# Fitting a helical minibinder to a Fiersviridae coat protein

How can a pair of helices grip a surface that mixes nonpolar side chains with hydroxyl groups and charges? This site on a Fiersviridae coat protein spreads such a mixture across strands, loops and a short helix. Covering nonpolar surface is generally favorable, but a polar group stripped of water needs a new partner.

Target sequence: MPLFGNVVINDGATTPVAHTFSPVKIDGDVATYADRSSGVPSKYLLLTAANRDPSGGNGQVSRITFSISCPVVADGTDPTVKAGTVIRSAKFDCTFLLPVSSTLQERKDLRAYVKNYLASSDVTAIVENLEHVY

Starting minibinder, 83 residues: SHLTEEEKIEKMTQDYINLMENALDHHDYLFAKGASKEELKNYQWYIKMHLVVFEAYAEEHGREEALRKIEEYKRQLQERKNQ

A model of the two together, with the target as the first chain:
Amino acid sequence: MPLFGNVVINDGATTPVAHTFSPVKIDGDVATYADRSSGVPSKYLLLTAANRDPSGGNGQVSRITFSISCPVVADGTDPTVKAGTVIRSAKFDCTFLLPVSSTLQERKDLRAYVKNYLASSDVTAIVENLEHVY
Amino acid sequence: SHLTEEEKIEKMTQDYINLMENALDHHDYLFAKGASKEELKNYQWYIKMHLVVFEAYAEEHGREEALRKIEEYKRQLQERKNQ
């Protein structure tokens, strides 16, 4: 059972740098974490994790969601936007939909496929270089 | 020379207020420039997440005035979602 504690994740730098996403709050089923090392709230990196237990009805499904948000702040060079304003955020969202009838092996395989696909050179090209699949 | 703990807390509280004010204004700038519904929804989600972080901070440090401002910001965010 994961505790509501620090989550340490390396960034994508040439020499990866560890970032600590420390606990902020659990609100209902959603745990929120933040990398607050910048000391500036607009620059905080945000991480959420949620496990929503299945409700009644056909095909009861656990819904597990994760998100990561990496903001971009204005540096003041655009006079229409105040420096320090978050002008956009790079965002990752995922959802696992896991039937209550799924086996442990089925869930292990799905997680492994996601992990290994995201690590592949195809996803690197799509995400980092904004390329298309042909 | 160094800020007291109370001065650090007050400064951070003000930084969060500035964040919220700037983010709500920037949302309106994006709306006026014709940003897509998806862009606006993502920015609104960002605002909401920072309200969660700010609220946790204000609760931790007993900042009652900030908690009242947070409720106002939540209302203002909801109004923008309804546009």

Every structure, gain, loss and tie described here is computed rather than measured. Each variant is made from the current lead, the best design so far, and replaces it only if predicted to bind better. Residues belong to the binder unless marked as the target's.

## Y29L

Problem: Is the binder with Y29L predicted to be weaker or stronger?

Solution: Neither. Y29, on helix 1, only grazes target T80, and leucine grazes target T80 and V81. Neither side chain seems to contribute much, and tyrosine stays.

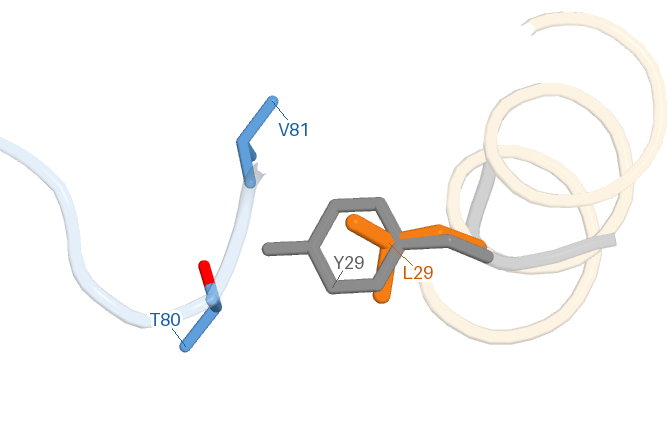
Y29L near target T80 and V81, with the old side chain gray, the new one orange and target residues blue. Only one of the repeated predictions is pictured each time, with dashes for its possible hydrogen bonds; the text counts only contacts that most of the models share.

## Y16K

Problem: Say whether Y16K leaves predicted binding better or worse.

Solution: Worse. Both side chains rest against target P41 from helix 1, and H50 even gains contact with target Y44, so the contacts do not explain the loss. A ring may suit proline better than a flexible, charged chain does.

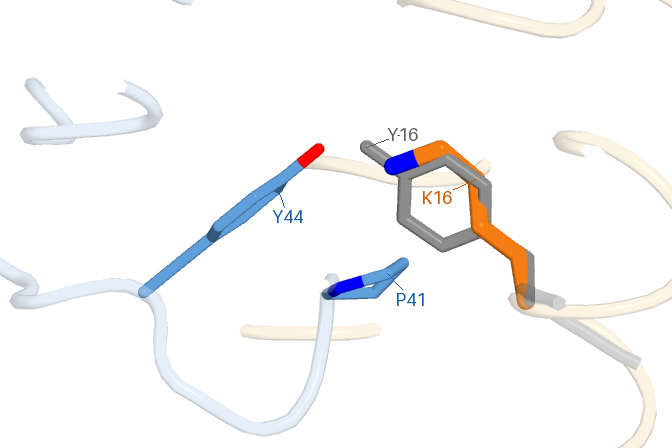
Y16K with target P41 and Y44.

## H26I

Problem: Should we expect H26I to bind worse than the current lead?

Solution: Yes, worse. H26, on helix 1, lies against target V81, T85 and I87, while isoleucine reaches only T85. Elsewhere, N22 loses its packing on target T85, Y43 its packing on target V86, and Y46 its hydrogen bond to the target S42 backbone. A branched side chain seems to fit this patch less well than a flat ring.

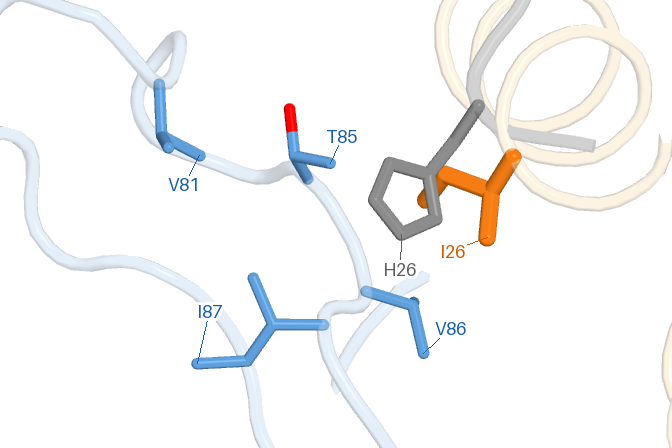
H26I with target V81, T85, V86 and I87.

## Y16H+H26Y+N42E

Problem: Weaker or stronger in prediction: the binder with Y16H+H26Y+N42E?

Solution: Stronger, and it becomes the current lead. H16 keeps a ring on target P41, and Y26 still covers target V81, T85 and I87. On helix 2, N42 only brushes target K91, whereas E42 forms a salt bridge with it. H50 and A56 gain contact with target Y44 and V24 respectively, while Y46 leaves target P71. The charge pair is a plausible contributor, but no mutation is tested alone.

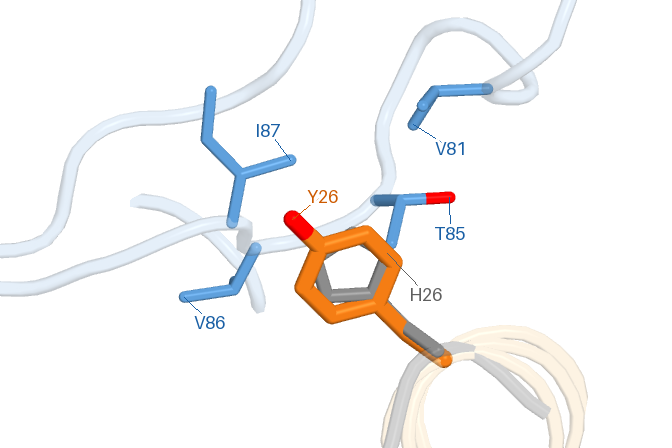
H26Y with target V81, T85, V86 and I87.

## Y26F+E55A+A56K

Problem: Does Y26F+E55A+A56K make modelled binding better or worse?

Solution: Worse. F26 keeps the tyrosine's packing, and K56, on helix 2, meets target V24 as alanine does. A55, however, gives up the salt bridge to target K25. Removing an acid and adding a base near that lysine may be the cost, though the lost hydroxyl at 26 cannot be excluded.

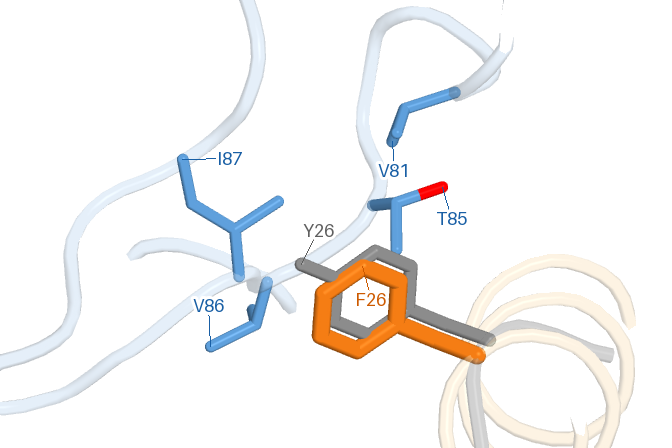
Y26F with target V81, T85, V86 and I87.

## M49E

Problem: In choosing what to keep, should we expect M49E to bind worse?

Solution: No, about the same. M49, on helix 2, packs against target strand residues T32 and T48. Glutamate keeps the latter contact and hydrogen-bonds to the former, while Y43 loses its packing on target V86. The new bond may just offset the cost of taking a carboxylate out of water. The current lead stands.

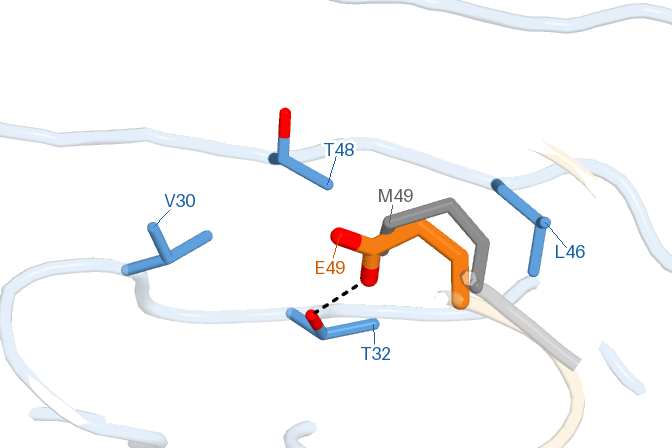
M49E with target V30, T32, L46 and T48.

## W45D

Problem: Is predicted binding weaker or stronger with W45D?

Solution: Neither. W45, on helix 2, covers target S69 and K91, while aspartate scarcely reaches the lysine. M49 also loses target T32 and T48, and H50 loses target Y44. The contacts do not explain the tie, which suggests that this packing is worth less than it looks. Tryptophan stays.

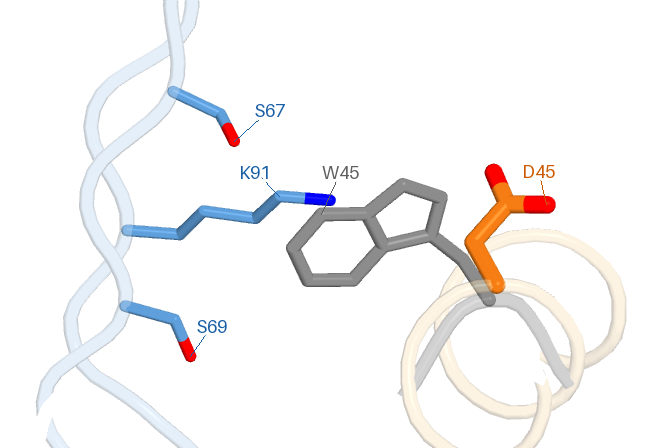
W45D with target S67, S69 and K91.

## Y26W

Problem: Decide whether Y26W leaves computed binding better or worse.

Solution: Neither; it looks about equal. Tryptophan covers target V81, T85 and I87 as tyrosine does and adds a hydrogen bond to the target I87 backbone, while A56 loses target V24. The patch appears to accept a larger ring without rewarding it, and tyrosine stays.

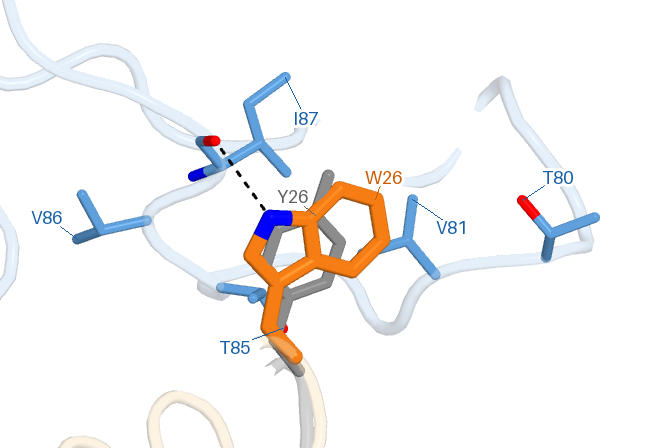
Y26W with target T80, V81, T85, V86 and I87.

## M49Q

Problem: Is M49Q expected to bind worse than the current lead?

Solution: No, about the same. Methionine's packing on target T32 and T48 gives way to glancing contact with these and target L46, and H50 loses target Y44. As with glutamate, a polar replacement is tolerated, so methionine's packing seems dispensable. Glutamine is not adopted.

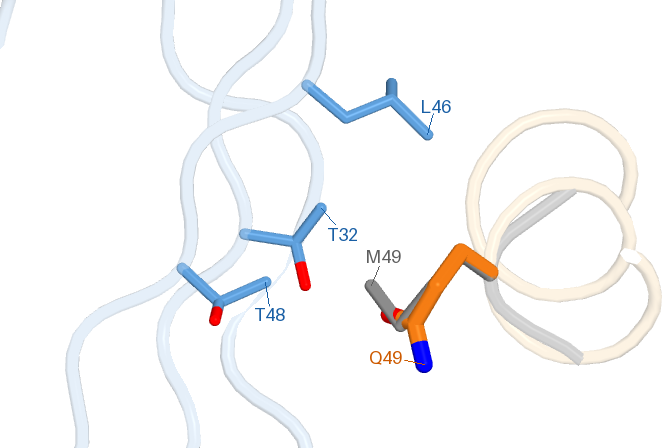
M49Q with target T32, L46 and T48.

## D15N+Y26R+Y43F

Problem: Weaker or stronger, as modelled: the binder with D15N+Y26R+Y43F?

Solution: Weaker. N15, on helix 1, keeps aspartate's contact with target P41. R26 holds target I87 but lets go of target V81 and T85. On helix 2, F43 lacks the hydroxyl that bonds to the target V86 backbone, and it only skims that residue and target I87. Either loss could loosen the grip on this loop, but their effects cannot be separated.

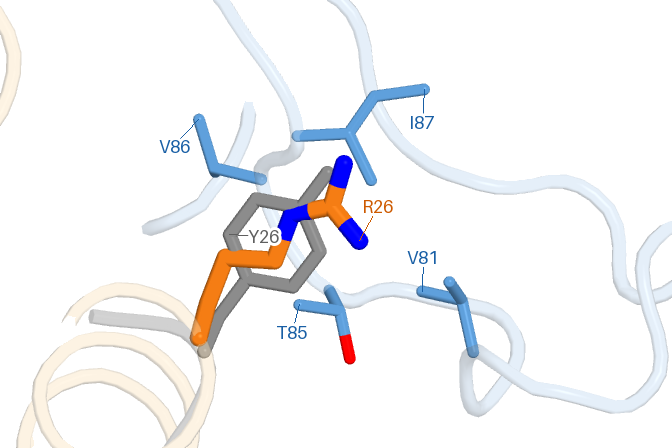
Y26R with target V81, T85, V86 and I87.

## V52A

Problem: Say whether V52A makes predicted binding better or worse.

Solution: Worse. Position 52, on helix 2, touches target K25 with either side chain, but M49 loses target T32 and T48, while N22 gains target K82. Those M49 contacts vanish harmlessly with W45D, so the loss of valine's own bulk is perhaps the better explanation.

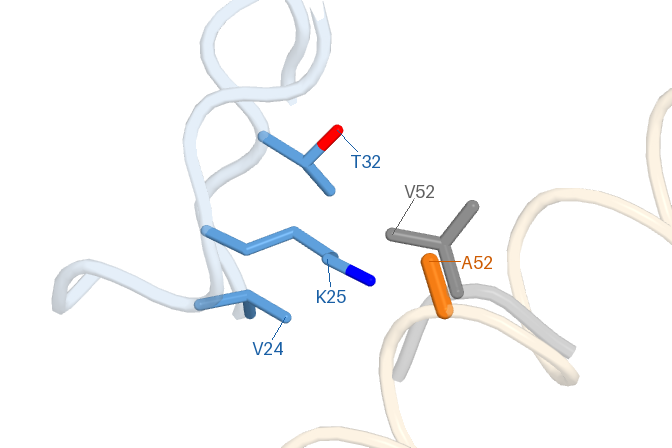
V52A with target V24, K25 and T32.

## H50I

Problem: Should we expect H50I to bind worse than the current lead?

Solution: No, better, and it becomes the current lead. H50, on helix 2, lies against target Y44 and L46. Isoleucine makes no consistent target contact in this model, though Y46 now reaches target L46. The contacts explain little; removing a polar ring from largely nonpolar surroundings may help the neighbors settle.

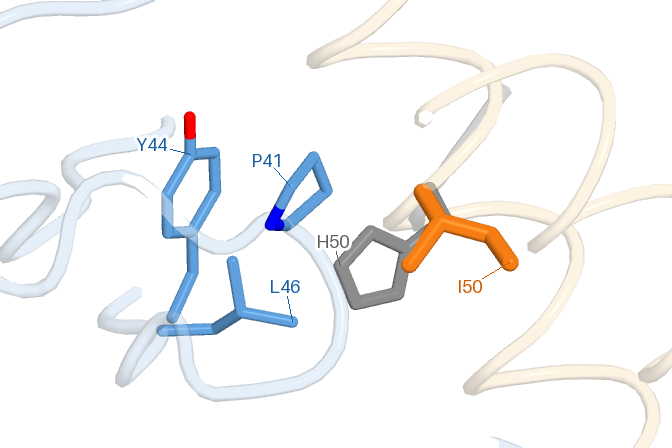
H50I with target P41, Y44 and L46.

## Y29K+M49E

Problem: Is the binder with Y29K+M49E predicted to be weaker or stronger?

Solution: Stronger, so both mutations join the current lead. K29 grazes target T80 just as tyrosine does. M49 here packs against target L46 and T48, while E49 keeps the latter and hydrogen-bonds to target T32. N22 gains target K82, and V52 loses target T32. M49E alone is neutral in an earlier lead, so the gain could come from K29, the pairing, or the new setting beside I50.

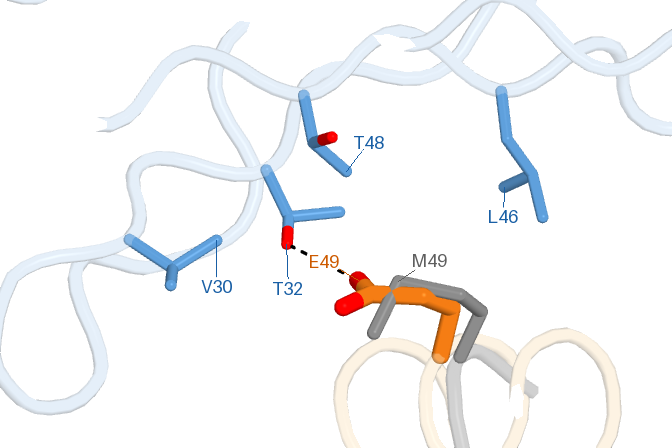
M49E with target V30, T32, L46 and T48.

## K29Q+Y43D+E59L

Problem: Does K29Q+Y43D+E59L leave modelled binding better or worse?

Solution: Far worse. Q29 turns a glancing contact into a hydrogen bond with the target T80 backbone. However, D43 loses both packing and hydrogen bonding to target V86, and L59, on helix 2, loses a salt bridge to target K25. N22 and A56 also part from target K82 and V24 respectively. The losses at 43 and 59 probably outweigh the new bond, though neither is isolated.

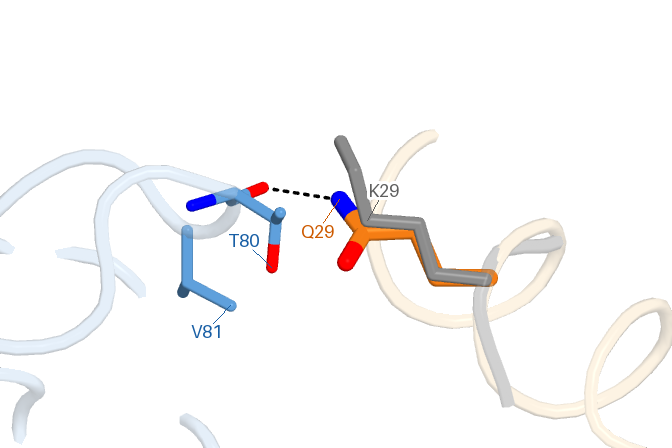
K29Q with target T80 and V81.

## L19N

Problem: Before keeping L19N, should we expect it to bind worse?

Solution: Yes, worse. Both leucine and asparagine sit against target P41 and S42 from helix 1. Other contacts shift both ways: E49 gains a hydrogen bond to target S69, for example, while W45 loses its packing there. A likely cost is burying a polar amide that gains no hydrogen bond to the target.

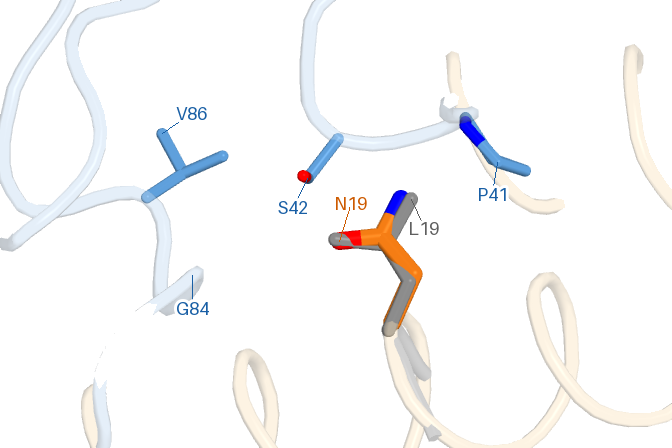
L19N with target P41, S42, G84 and V86.

## D25E

Problem: Weaker or stronger in prediction: the binder with D25E?

Solution: Neither. D25, on helix 1, has no lasting target contact, while the longer glutamate forms a salt bridge with target K82. Water may compete well for a charge pair on this loop, leaving little net gain. Aspartate stays.

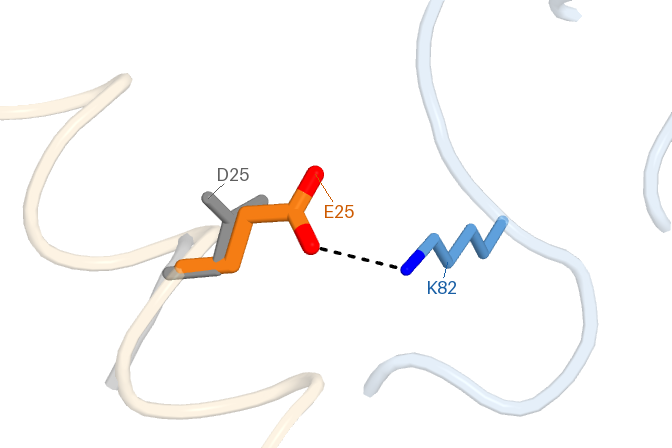
D25E with target K82.

## K48E+V53F+A56V

Problem: Decide whether K48E+V53F+A56V leaves computed binding better or worse.

Solution: Far worse. In the current lead, helix 2 pairs K48 with target D27, sets V53 against target V24 and Y44, and rests A56 on target V24. The variant cannot be placed reliably on the target, so its contacts are unknown. Charge repulsion at 48 and crowding at 53 and 56 are reasonable but unproven explanations.

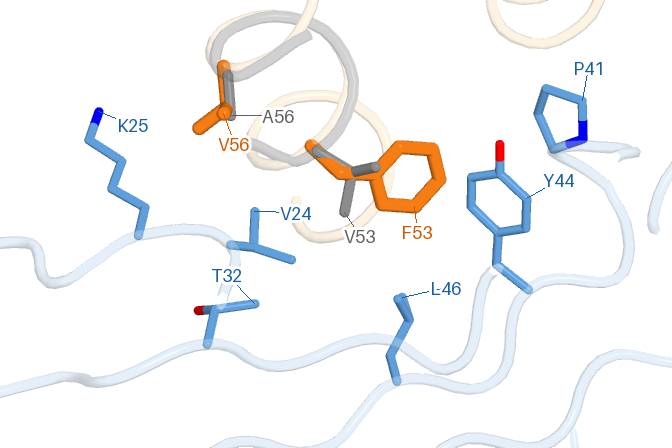
V53F+A56V with target V24, K25, T32, P41, Y44 and L46.

## Y46F+E59Q

Problem: Is Y46F+E59Q expected to bind worse than the current lead?

Solution: Yes, worse. Y46, on helix 2, spans target L46 and V86, whereas phenylalanine keeps only the valine. Neutral Q59 reduces the salt bridge with target K25 to a faint touch, and E49 loses target T48. The missing hydroxyl, the missing charge or both may be responsible.

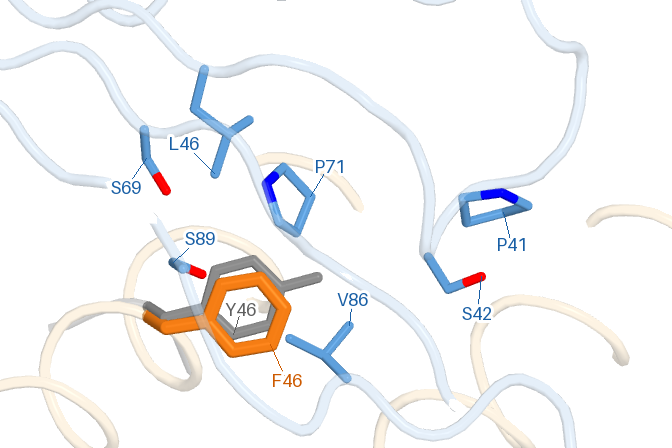
Y46F with target P41, S42, L46, S69, P71, V86 and S89.

## M12W

Problem: Is predicted binding weaker or stronger with M12W?

Solution: Much weaker. M12, on helix 1, fits against target G39 and P41, while tryptophan finds no stable contact. E42 gains packing on target K91, and N22 loses target K82. The rigid indole probably cannot occupy the space that suits a slender, flexible methionine.

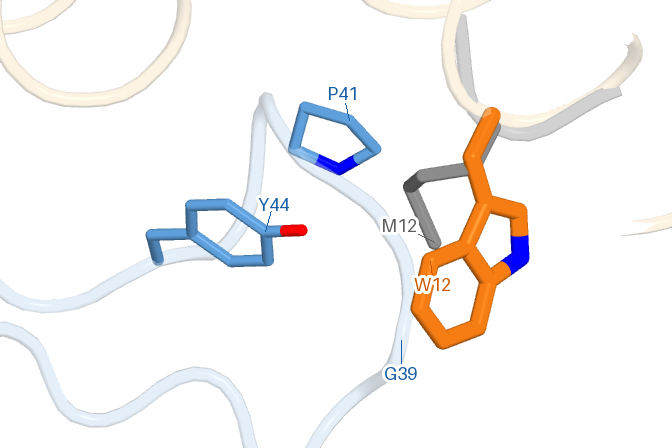
M12W with target G39, P41 and Y44.

## What this target wants from a binder

The best design carries Y16H+H26Y+Y29K+N42E+M49E+H50I and is predicted to bind far better than the start, with a confidently modelled interface.

Final sequence: SHLTEEEKIEKMTQDHINLMENALDYHDKLFAKGASKEELKEYQWYIKEILVVFEAYAEEHGREEALRKIEEYKRQLQERKNQ

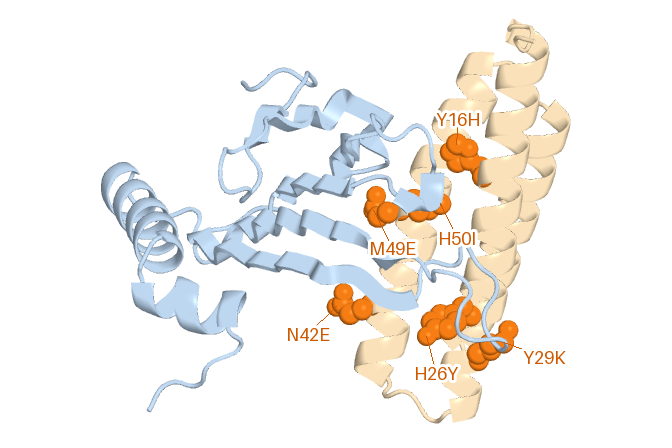
The final complex, with the target pale blue, the binder pale orange and side chains that differ from the start as orange spheres.

On helix 1, the predictions favor surrounding target P41 with a flexible methionine at 12, a ring at 16 and a nonpolar leucine at 19. They also favor an aromatic side chain at 26 across target V81, T85 and I87, where tyrosine and tryptophan serve about equally.

On helix 2, they favor isoleucine over histidine at 50 and valine over alanine at 52. Less directly, combined mutations support tyrosines at 43 and 46 against target V86, compact residues at 53 and 56 against target V24, and complementary charges: E42 for target K91, K48 for target D27, and E55 and E59 for target K25. Positions 45 and 49 tolerate polar replacements, and K29 and E49 are favored together.

The predictions argue against a bulky ring at 12, lysine at 16, a polar amide at 19 and isoleucine at 26, and more tentatively against removing or reversing the paired charges. An added hydrogen bond or salt bridge does not by itself ensure better predicted binding.